# Fitting a nanobody to an aromatic patch on an XkdX family protein

How do you grip a surface made of rings and sulfur? This site on an XkdX family protein from Bacillus presents tryptophans, tyrosines and cysteines, mostly on helices. A binder has to fit their uneven, largely nonpolar shapes while accommodating the polar groups on their edges.

The target: MEWFKCIQYCYSWKAYNDEDVAKYVELGKITDIQYKEITGKEYPFPSDVPSGETDEPAGVELNKEG

The starting nanobody: EVQLVESGGGLVQPGGSLRLSCAASGFSGFGFHVIGWVRRAPGKGEELVARDFPFFRATSYADSVKGRFTISADISKNTAYLQMNSLRVEDTAVYYCAKAEVNDFYGELDFDYWGQGTLVTVSS

The two are predicted to dock like this:
Amino acid sequence: MEWFKCIQYCYSWKAYNDEDVAKYVELGKITDIQYKEITGKEYPFPSDVPSGETDEPAGVELNKEG
Amino acid sequence: EVQLVESGGGLVQPGGSLRLSCAASGFSGFGFHVIGWVRRAPGKGEELVARDFPFFRATSYADSVKGRFTISADISKNTAYLQMNSLRVEDTAVYYCAKAEVNDFYGELDFDYWGQGTLVTVSS
């Protein structure tokens, strides 16, 4: 039930590393948002990598703000 | 009814070893419970010497015992252990096993069930 809190304690005690926490996302015990809250890092999604690899934002304009 | 029963205390010489056991009953699975070992010397307050989160295989120790004490657990037996090595006279105390339930925790862990205690006397 309180998987998030339990895993958070284990990480804070340095008993778990990032990979240990990630396994619980894969098992569905915590979410990717909770992974980020525990580790401070983005969860490395194995199958949801965005397919749009272009870095170029549409309609970029550099005319002011000066 | 939650019960915690300590055993394994006794008289030992400095430098010796003892292993304490804490048999738990009345709750299932250590997974959402932290087990703590707390000691009280006569006329002194409590000192949390070790914490164990057995289901998650995580431990934490007080600086006063790091490297000398080892906490462990056997989930299938609902039993926690404290291996005490290189004992010193200042380790003399009554040792209590205690439990905290994580799912009701809002800040720090608050131990809500305690065993009867087991006396450890370290004396030459």
């Amino acid at each position: 039930m309180e998987w998030f809190k339990c895993i958070q304690y284990c990480y804070s005690w340095k008993a778990y590393n990032d990979e240990d926490v990630a396994k619980y996302v894969e098992l569905g015990k915590i979410t990717d948002i909770q992974y980020k809250e525990i580790t401070g890092k983005e969860y490395p999604f194995p199958s949801d990598v965005p397919s749009g690899e272009t870095d170029e934002p549409a309609g970029v304009e550099l005319n002011k703000e000066g | 009814e939650v019960q915690l029963v300590e055993s394994g205390g006794g008289l030992v010489q400095p430098g010796g070893s003892l292993r304490l056991s804490c048999a738990a009953s009345g709750f299932s699975g250590f997974g959402f419970h932290v087990i703590g070992w707390v000691r009280r010397a006569p006329g002194k307050g409590e000192e949390l010497v070790a914490r164990d989160f057995p289901f998650f295989r995580a431990t934490s120790y007080a600086d006063s015992v790091k490297g000398r004490f080892t906490i462990s657990a056997d989930i299938s037996k609902n039993t926690a252990y404290l291996q005490m090595n290189s004992l010193r006279v200042e380790d003399t105390a009554v040792y209590y096993c205690a439990k905290a339930e994580v799912n009701d925790f809002y800040g720090e862990l608050d131990f809500d069930y305690w065993g009867q205690g087991t006396l450890v006397t370290v004396s030459s």

Everything said here about structure and binding comes from computed predictions rather than measurements. Residues are numbered sequentially along each chain, not by an antibody scheme. Each round mutates the working design, meaning the best so far, in its binding loops: CDR1, CDR2 and CDR3.

## Round 1: Phe56Ile

Phe56Ile sharply lowers predicted affinity relative to the starting design. In CDR2, Phe56 rests against the target's Trp3, Cys6, Cys10, Tyr16 and Tyr24, with a backbone hydrogen bond to Tyr16. Isoleucine yields no reliable pose, suggesting that hydrophobicity alone cannot replace the broad, flat ring. Phe56 stays.

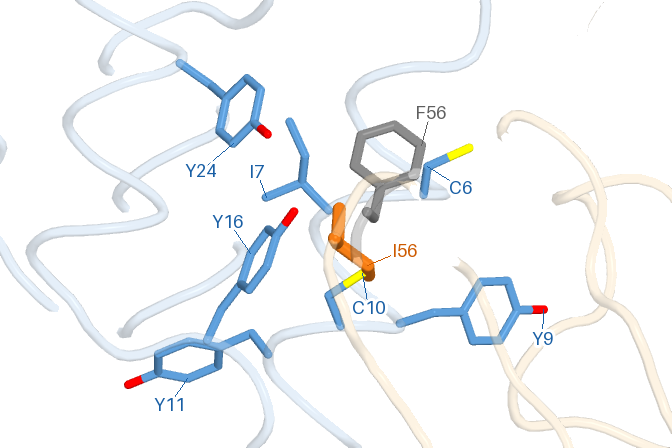
Phe56Ile overlaid on the earlier pose near target Cys6, Cys10, Tyr16 and Tyr24, with the old side chain gray, the new one orange and target residues blue. In every panel, a dashed line is a polar contact in that particular model; a bond that most other predictions lack is treated as absent in the text.

## Round 2: Asn103Leu

The Asn103Leu variant is predicted to associate about as readily as the working design. This CDR3 asparagine only grazes target Glu2, and leucine finds no lasting partner for its nonpolar surface. The mutation is dropped.

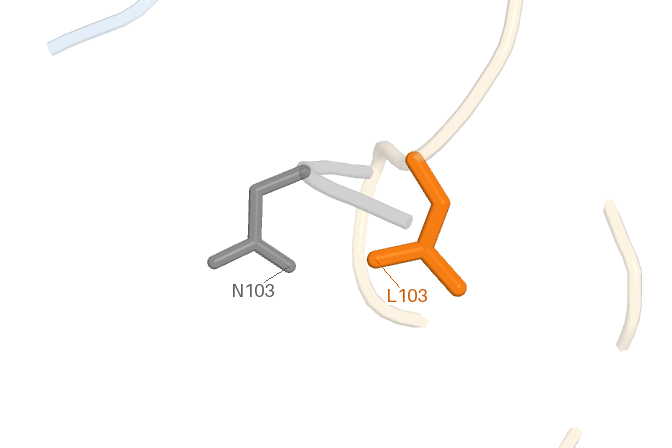
Asn103Leu, with no target residue close enough to draw.

## Round 3: Thr59Ile

The computed effect of Thr59Ile is flat. Either side chain at this CDR2 position just brushes target Trp13 and Ala15. Binder Gly107 loses its backbone hydrogen bond to target Tyr9 at no evident cost. Thr59 remains.

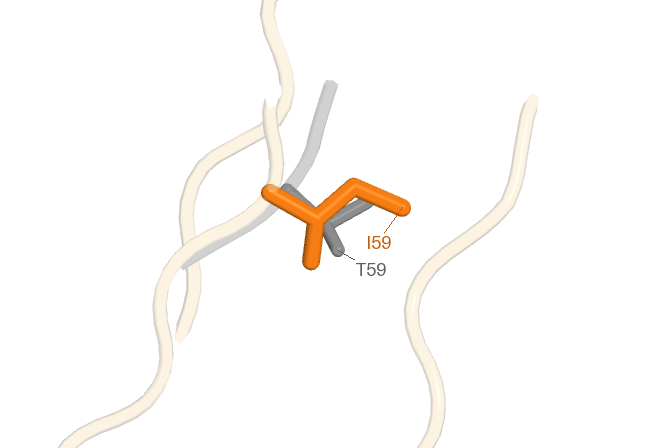
Thr59Ile, with no target residue within drawing range.

## Round 4: Gly31Trp

After Gly31Trp, the nanobody is expected to bind as before. Neither residue makes sustained contact from this CDR1 position, so the large ring apparently adds nothing useful. Gly31 is retained.

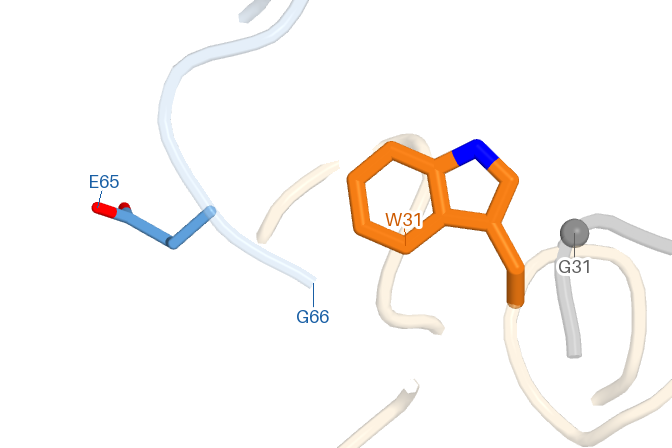
Gly31Trp with target Glu65 and Gly66.

## Round 5: Phe56Thr

With Phe56Thr, predicted affinity falls far below that of the working design. No dependable pose emerges. Small and partly polar, threonine presumably cannot fill the space that the ring occupies among target Trp3, Tyr16 and Tyr24. It is rejected.

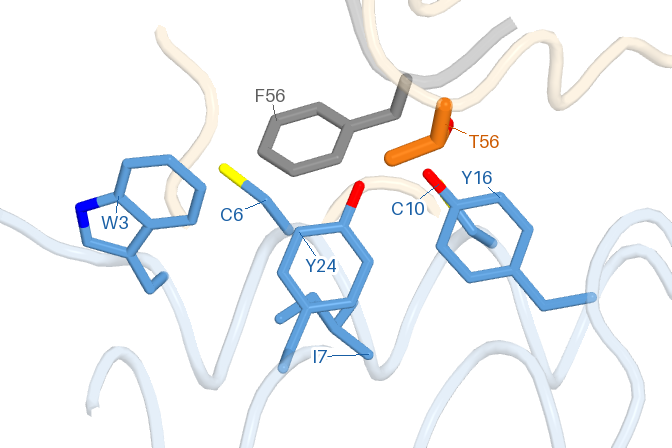
Phe56Thr overlaid on the earlier pose near target Trp3, Tyr16 and Tyr24.

## Round 6: Phe53Met

The Phe53Met variant is modelled to bind about as well as the working design. In CDR2, phenylalanine meets target Cys6 and Trp13, while flexible methionine also reaches Tyr9 and Cys10. Binder Phe32 picks up target Glu2, but binder Phe56 loses target Tyr24. These changes may cancel, and Phe53 is kept.

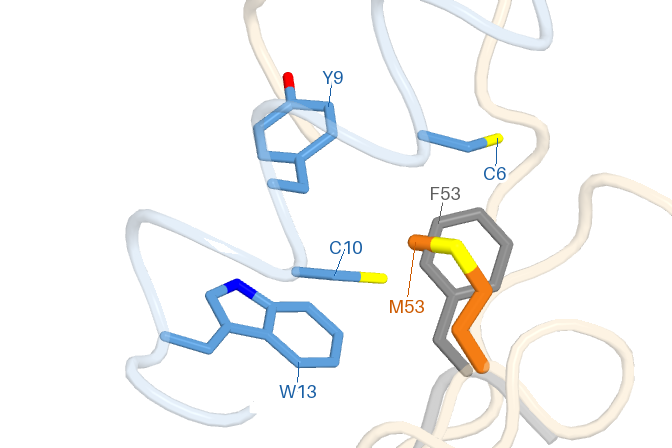
Phe53Met with target Cys6, Tyr9, Cys10 and Trp13.

## Round 7: Leu109Ile

Leu109Ile comes out neutral for computed binding. Both isomers lean on target Tyr9 from CDR3, and a backbone hydrogen bond to that tyrosine passes from binder Gly107 to Phe105. It looks like an even trade, and is not adopted.

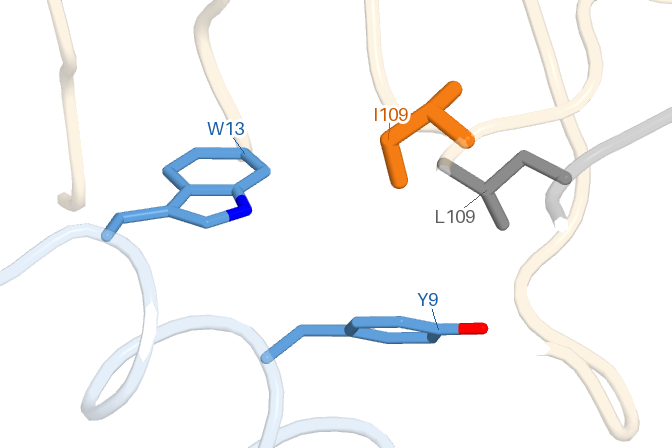
Leu109Ile beside target Tyr9 and Trp13.

## Round 8: Ala58Arg

After Ala58Arg, binding is expected to be far looser. The alanine's methyl group, in CDR2, tucks against target Cys10 and Trp13. With arginine the nanobody cannot be placed reliably, plausibly because a long, charged side chain does not fit there. Ala58 stays.

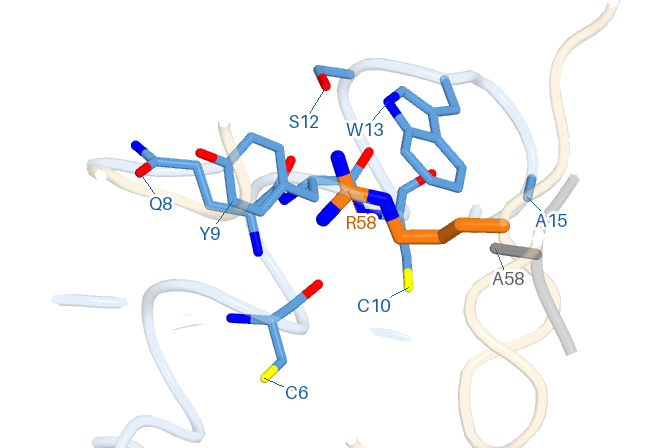
Ala58Arg overlaid on the earlier pose near target Tyr9, Cys10 and Trp13.

## Round 9: Arg51Met

Arg51Met greatly decreases predicted affinity. Arg51 in CDR2 lies against target Trp13, whereas the methionine variant has no convincing pose. A positive charge can attract an aromatic face, and losing such a cation–π interaction is one possible explanation. Arg51 is retained.

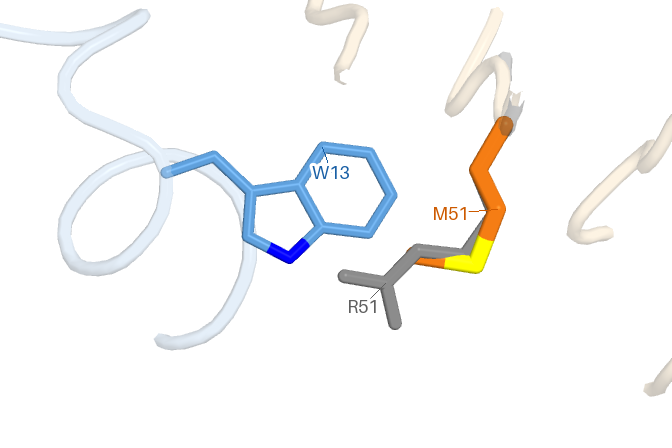
Arg51Met overlaid on the earlier pose beside target Trp13.

## Round 10: Phe32Glu

The Phe32Glu variant is predicted to associate more readily than the working design. In CDR1, phenylalanine only skims target Met1, while glutamate settles against it. An acidic side chain may suit the positively charged amino terminus, although no salt bridge is established. Glu32 joins the working design.

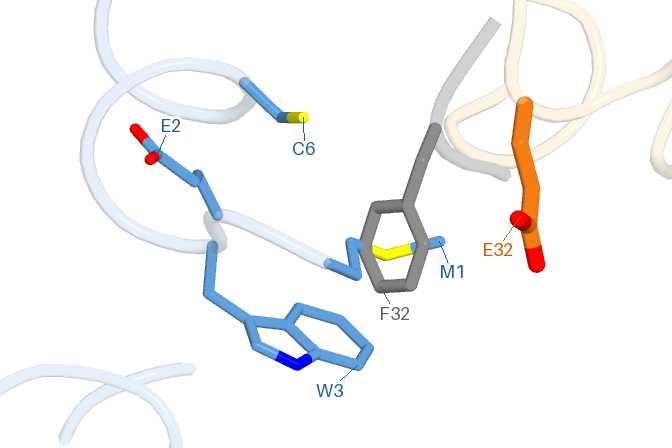
Phe32Glu with target Met1, Glu2, Trp3 and Cys6.

## Round 11: Tyr106Pro

Against the updated working design, Tyr106Pro leaves computed binding level. This CDR3 tyrosine has only glancing contact with target Lys5, Gln8 and Tyr9, and proline has none that persists. The ring seems to contribute little, but with nothing gained, Tyr106 remains.

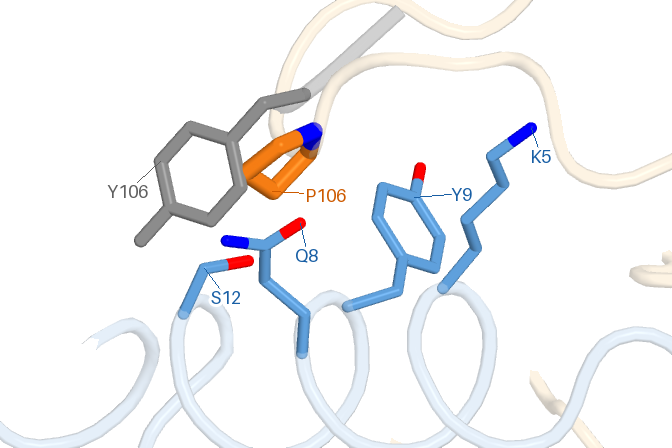
Tyr106Pro near target Lys5, Gln8, Tyr9 and Ser12.

## Round 12: Phe105Trp

After Phe105Trp, the nanobody is expected to hold on much as before. Phe105 in CDR3 has a backbone hydrogen bond to target Tyr9, while tryptophan makes no consistent contact. That bond appears dispensable here. The mutation is set aside.

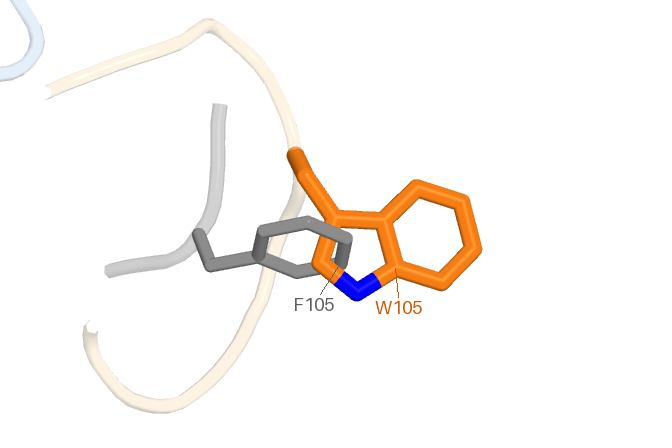
Phe105Trp, with no target residue near enough to show.

## Round 13: Phe56Leu

Phe56Leu reduces predicted affinity. Leucine keeps contact with target Cys6 and Cys10 and the backbone hydrogen bond to Tyr16, but no longer nestles against Met1, Trp3, Tyr16 or Tyr24. Binder Phe55 also loses target Trp3. Leucine supports a pose where isoleucine and threonine do not, yet seems to cover only part of the ring's footprint. Phe56 stays.

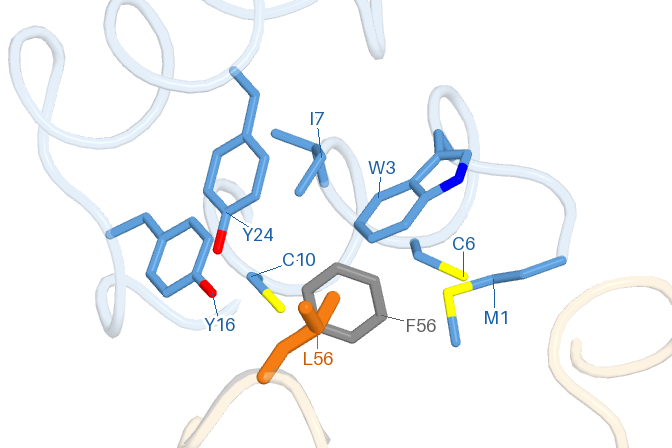
Phe56Leu among target Trp3, Cys6, Cys10, Tyr16 and Tyr24.

## Round 14: Glu108Asp

The Glu108Asp variant is modelled to associate about as readily as the working design. Shortening this CDR3 side chain preserves its charge, but the residue loses its backbone hydrogen bond to target Tyr9. Again, an individual bond to that tyrosine seems expendable. Glu108 is kept.

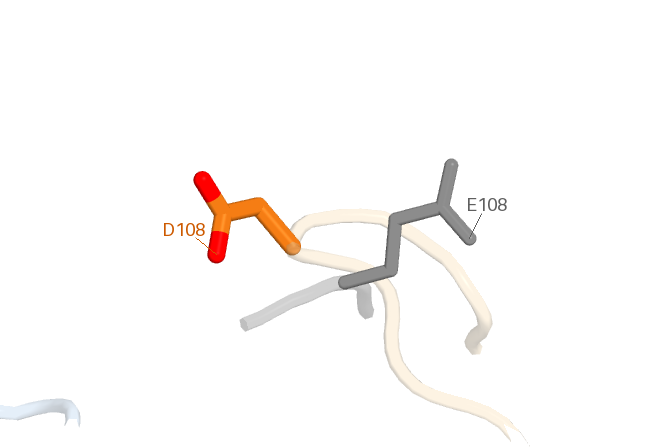
Glu108Asp, with no target residue close enough to appear.

## Round 15: Phe53Leu/Phe105Tyr

Together, Phe53Leu/Phe105Tyr improve computed binding. Leu53 preserves the contacts with target Cys6 and Trp13, while Tyr105 loses the backbone hydrogen bond to target Tyr9 and has no stable contact. Binder Phe56 now also reaches target Ile7. A smaller neighbor might let that ring seat better, but neither mutation is tested alone, so neither can take the credit. Both are carried forward.

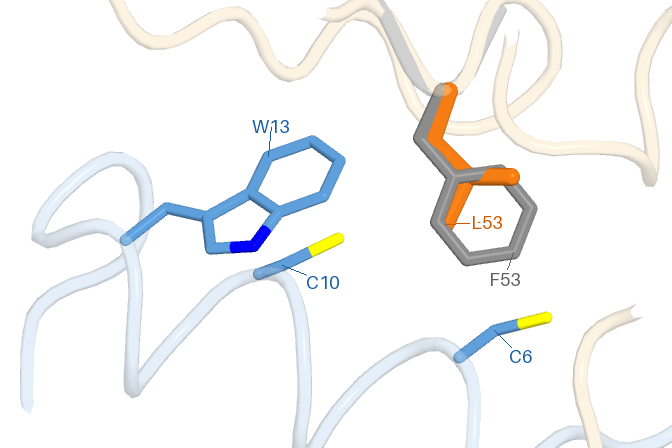
Phe53Leu with target Cys6, Cys10 and Trp13.

## Round 16: Glu32Val/Leu53Val

After Glu32Val/Leu53Val, the nanobody is expected to bind much more loosely. In the working design, Glu32 meets target Met1, and Leu53 meets target Cys6 and Trp13. The double mutant has no trustworthy pose. Lost charge at the first position, shorter reach at the second, or both could be responsible. The pair is rejected.

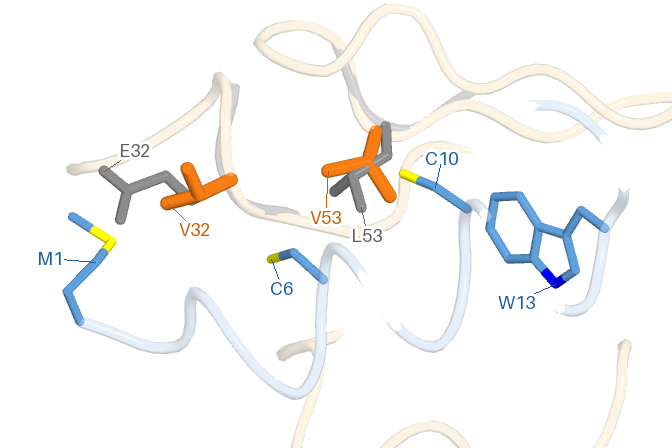
Glu32Val/Leu53Val with target Met1, Cys6, Cys10 and Trp13.

## Round 17: Val34Ile

Val34Ile raises predicted affinity. Valine in CDR1 touches target Trp13, and isoleucine, one carbon larger, spans both Trp13 and Tyr9, probably filling spare room beside the rings.

CDR3 adjusts too. Binder Val102 and Asn103 gain contact with target Glu2, and Val102 forms a backbone hydrogen bond to target Tyr9, while binder Leu109 lets go of that tyrosine. Ile34 enters the working design.

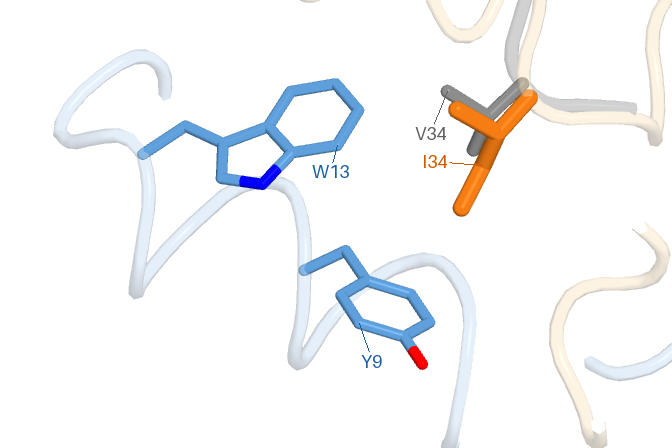
Val34Ile beside target Tyr9 and Trp13.

## Round 18: Glu32Phe/Asn103Lys

The Glu32Phe/Asn103Lys variant is predicted to associate less readily than the working design. Position 32 trades its hold on target Met1 for faint contact with Trp3 and Cys6. Position 103 leaves target Glu2 and merely brushes Lys5 and Tyr9.

Binder Phe55 and Phe56 also lose target Met1, and binder Val102 loses target Glu2. New contacts from binder Tyr105 and Leu109, to target Gln8 and Tyr9 respectively, apparently do not compensate. This fits the earlier preference for Glu32, though lysine may share the blame. Neither mutation is kept.

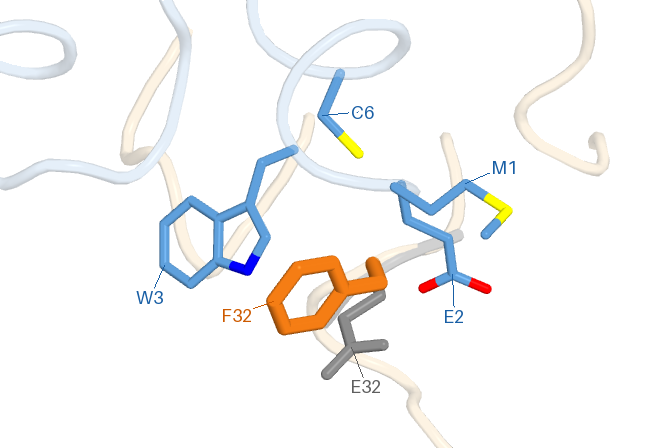
Glu32Phe with target Met1, Glu2, Trp3 and Cys6.

## Round 19: Arg51Met/Thr59Met

Arg51Met/Thr59Met is strongly negative for computed binding. Met51 still meets target Trp13, while position 59 goes from grazing target Trp13 and Ala15 to grazing only Ala15. The nanobody shifts: its Val102 loses target Glu2, and its Tyr105 loses the packing and backbone hydrogen bond it has by now with target Tyr9. Since Arg51Met is also damaging alone, it is the likelier cause. Both are discarded.

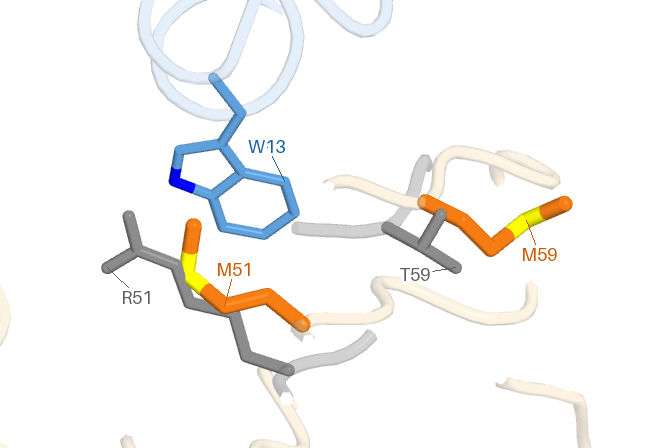
Arg51Met/Thr59Met beside target Trp13.

## The final design: Phe32Glu/Val34Ile/Phe53Leu/Phe105Tyr

The working design from round 17 ranks best overall. It is predicted to bind far better than the start, with a confidently modelled interface.

Its sequence: EVQLVESGGGLVQPGGSLRLSCAASGFSGFGEHIIGWVRRAPGKGEELVARDLPFFRATSYADSVKGRFTISADISKNTAYLQMNSLRVEDTAVYYCAKAEVNDYYGELDFDYWGQGTLVTVSS

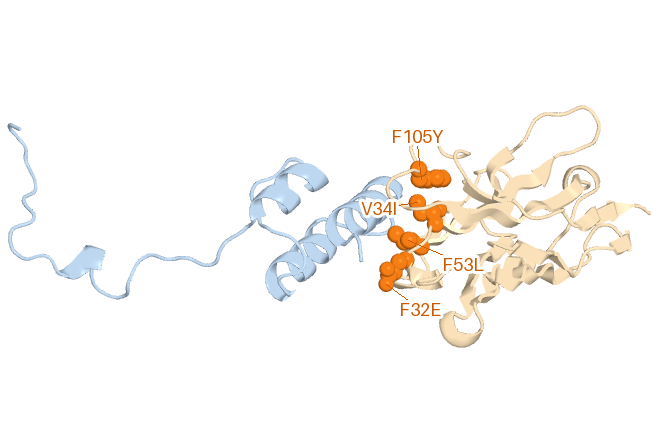
The final complex, with the target pale blue, the binder pale orange and side chains that differ from the start as orange spheres.

## What this target wants

The predictions favor an interface centered on CDR2. Binder position 56 needs the breadth of phenylalanine, which reaches target Met1, Trp3, Cys6, Ile7, Cys10, Tyr16 and Tyr24, with binder Phe55 helping to cover Met1 and Trp3. Around target Trp13, they favor a binder with arginine at 51, a small residue such as alanine at 58, isoleucine at 34 and a sizeable nonpolar side chain such as leucine at 53. Glutamate at binder position 32 suits target Met1.

In CDR3, Val102 lies against target Glu2, Lys5, Cys6 and Tyr9, though it is never varied. The loop's individual hydrogen bonds to that tyrosine seem negotiable, and extra hydrophobic bulk at binder positions 31, 59 or 103 brings no predicted gain. The changes the predictions warn against most are replacing the ring at 56 with a smaller side chain, crowding 58 with arginine and trading the arginine at 51 for methionine.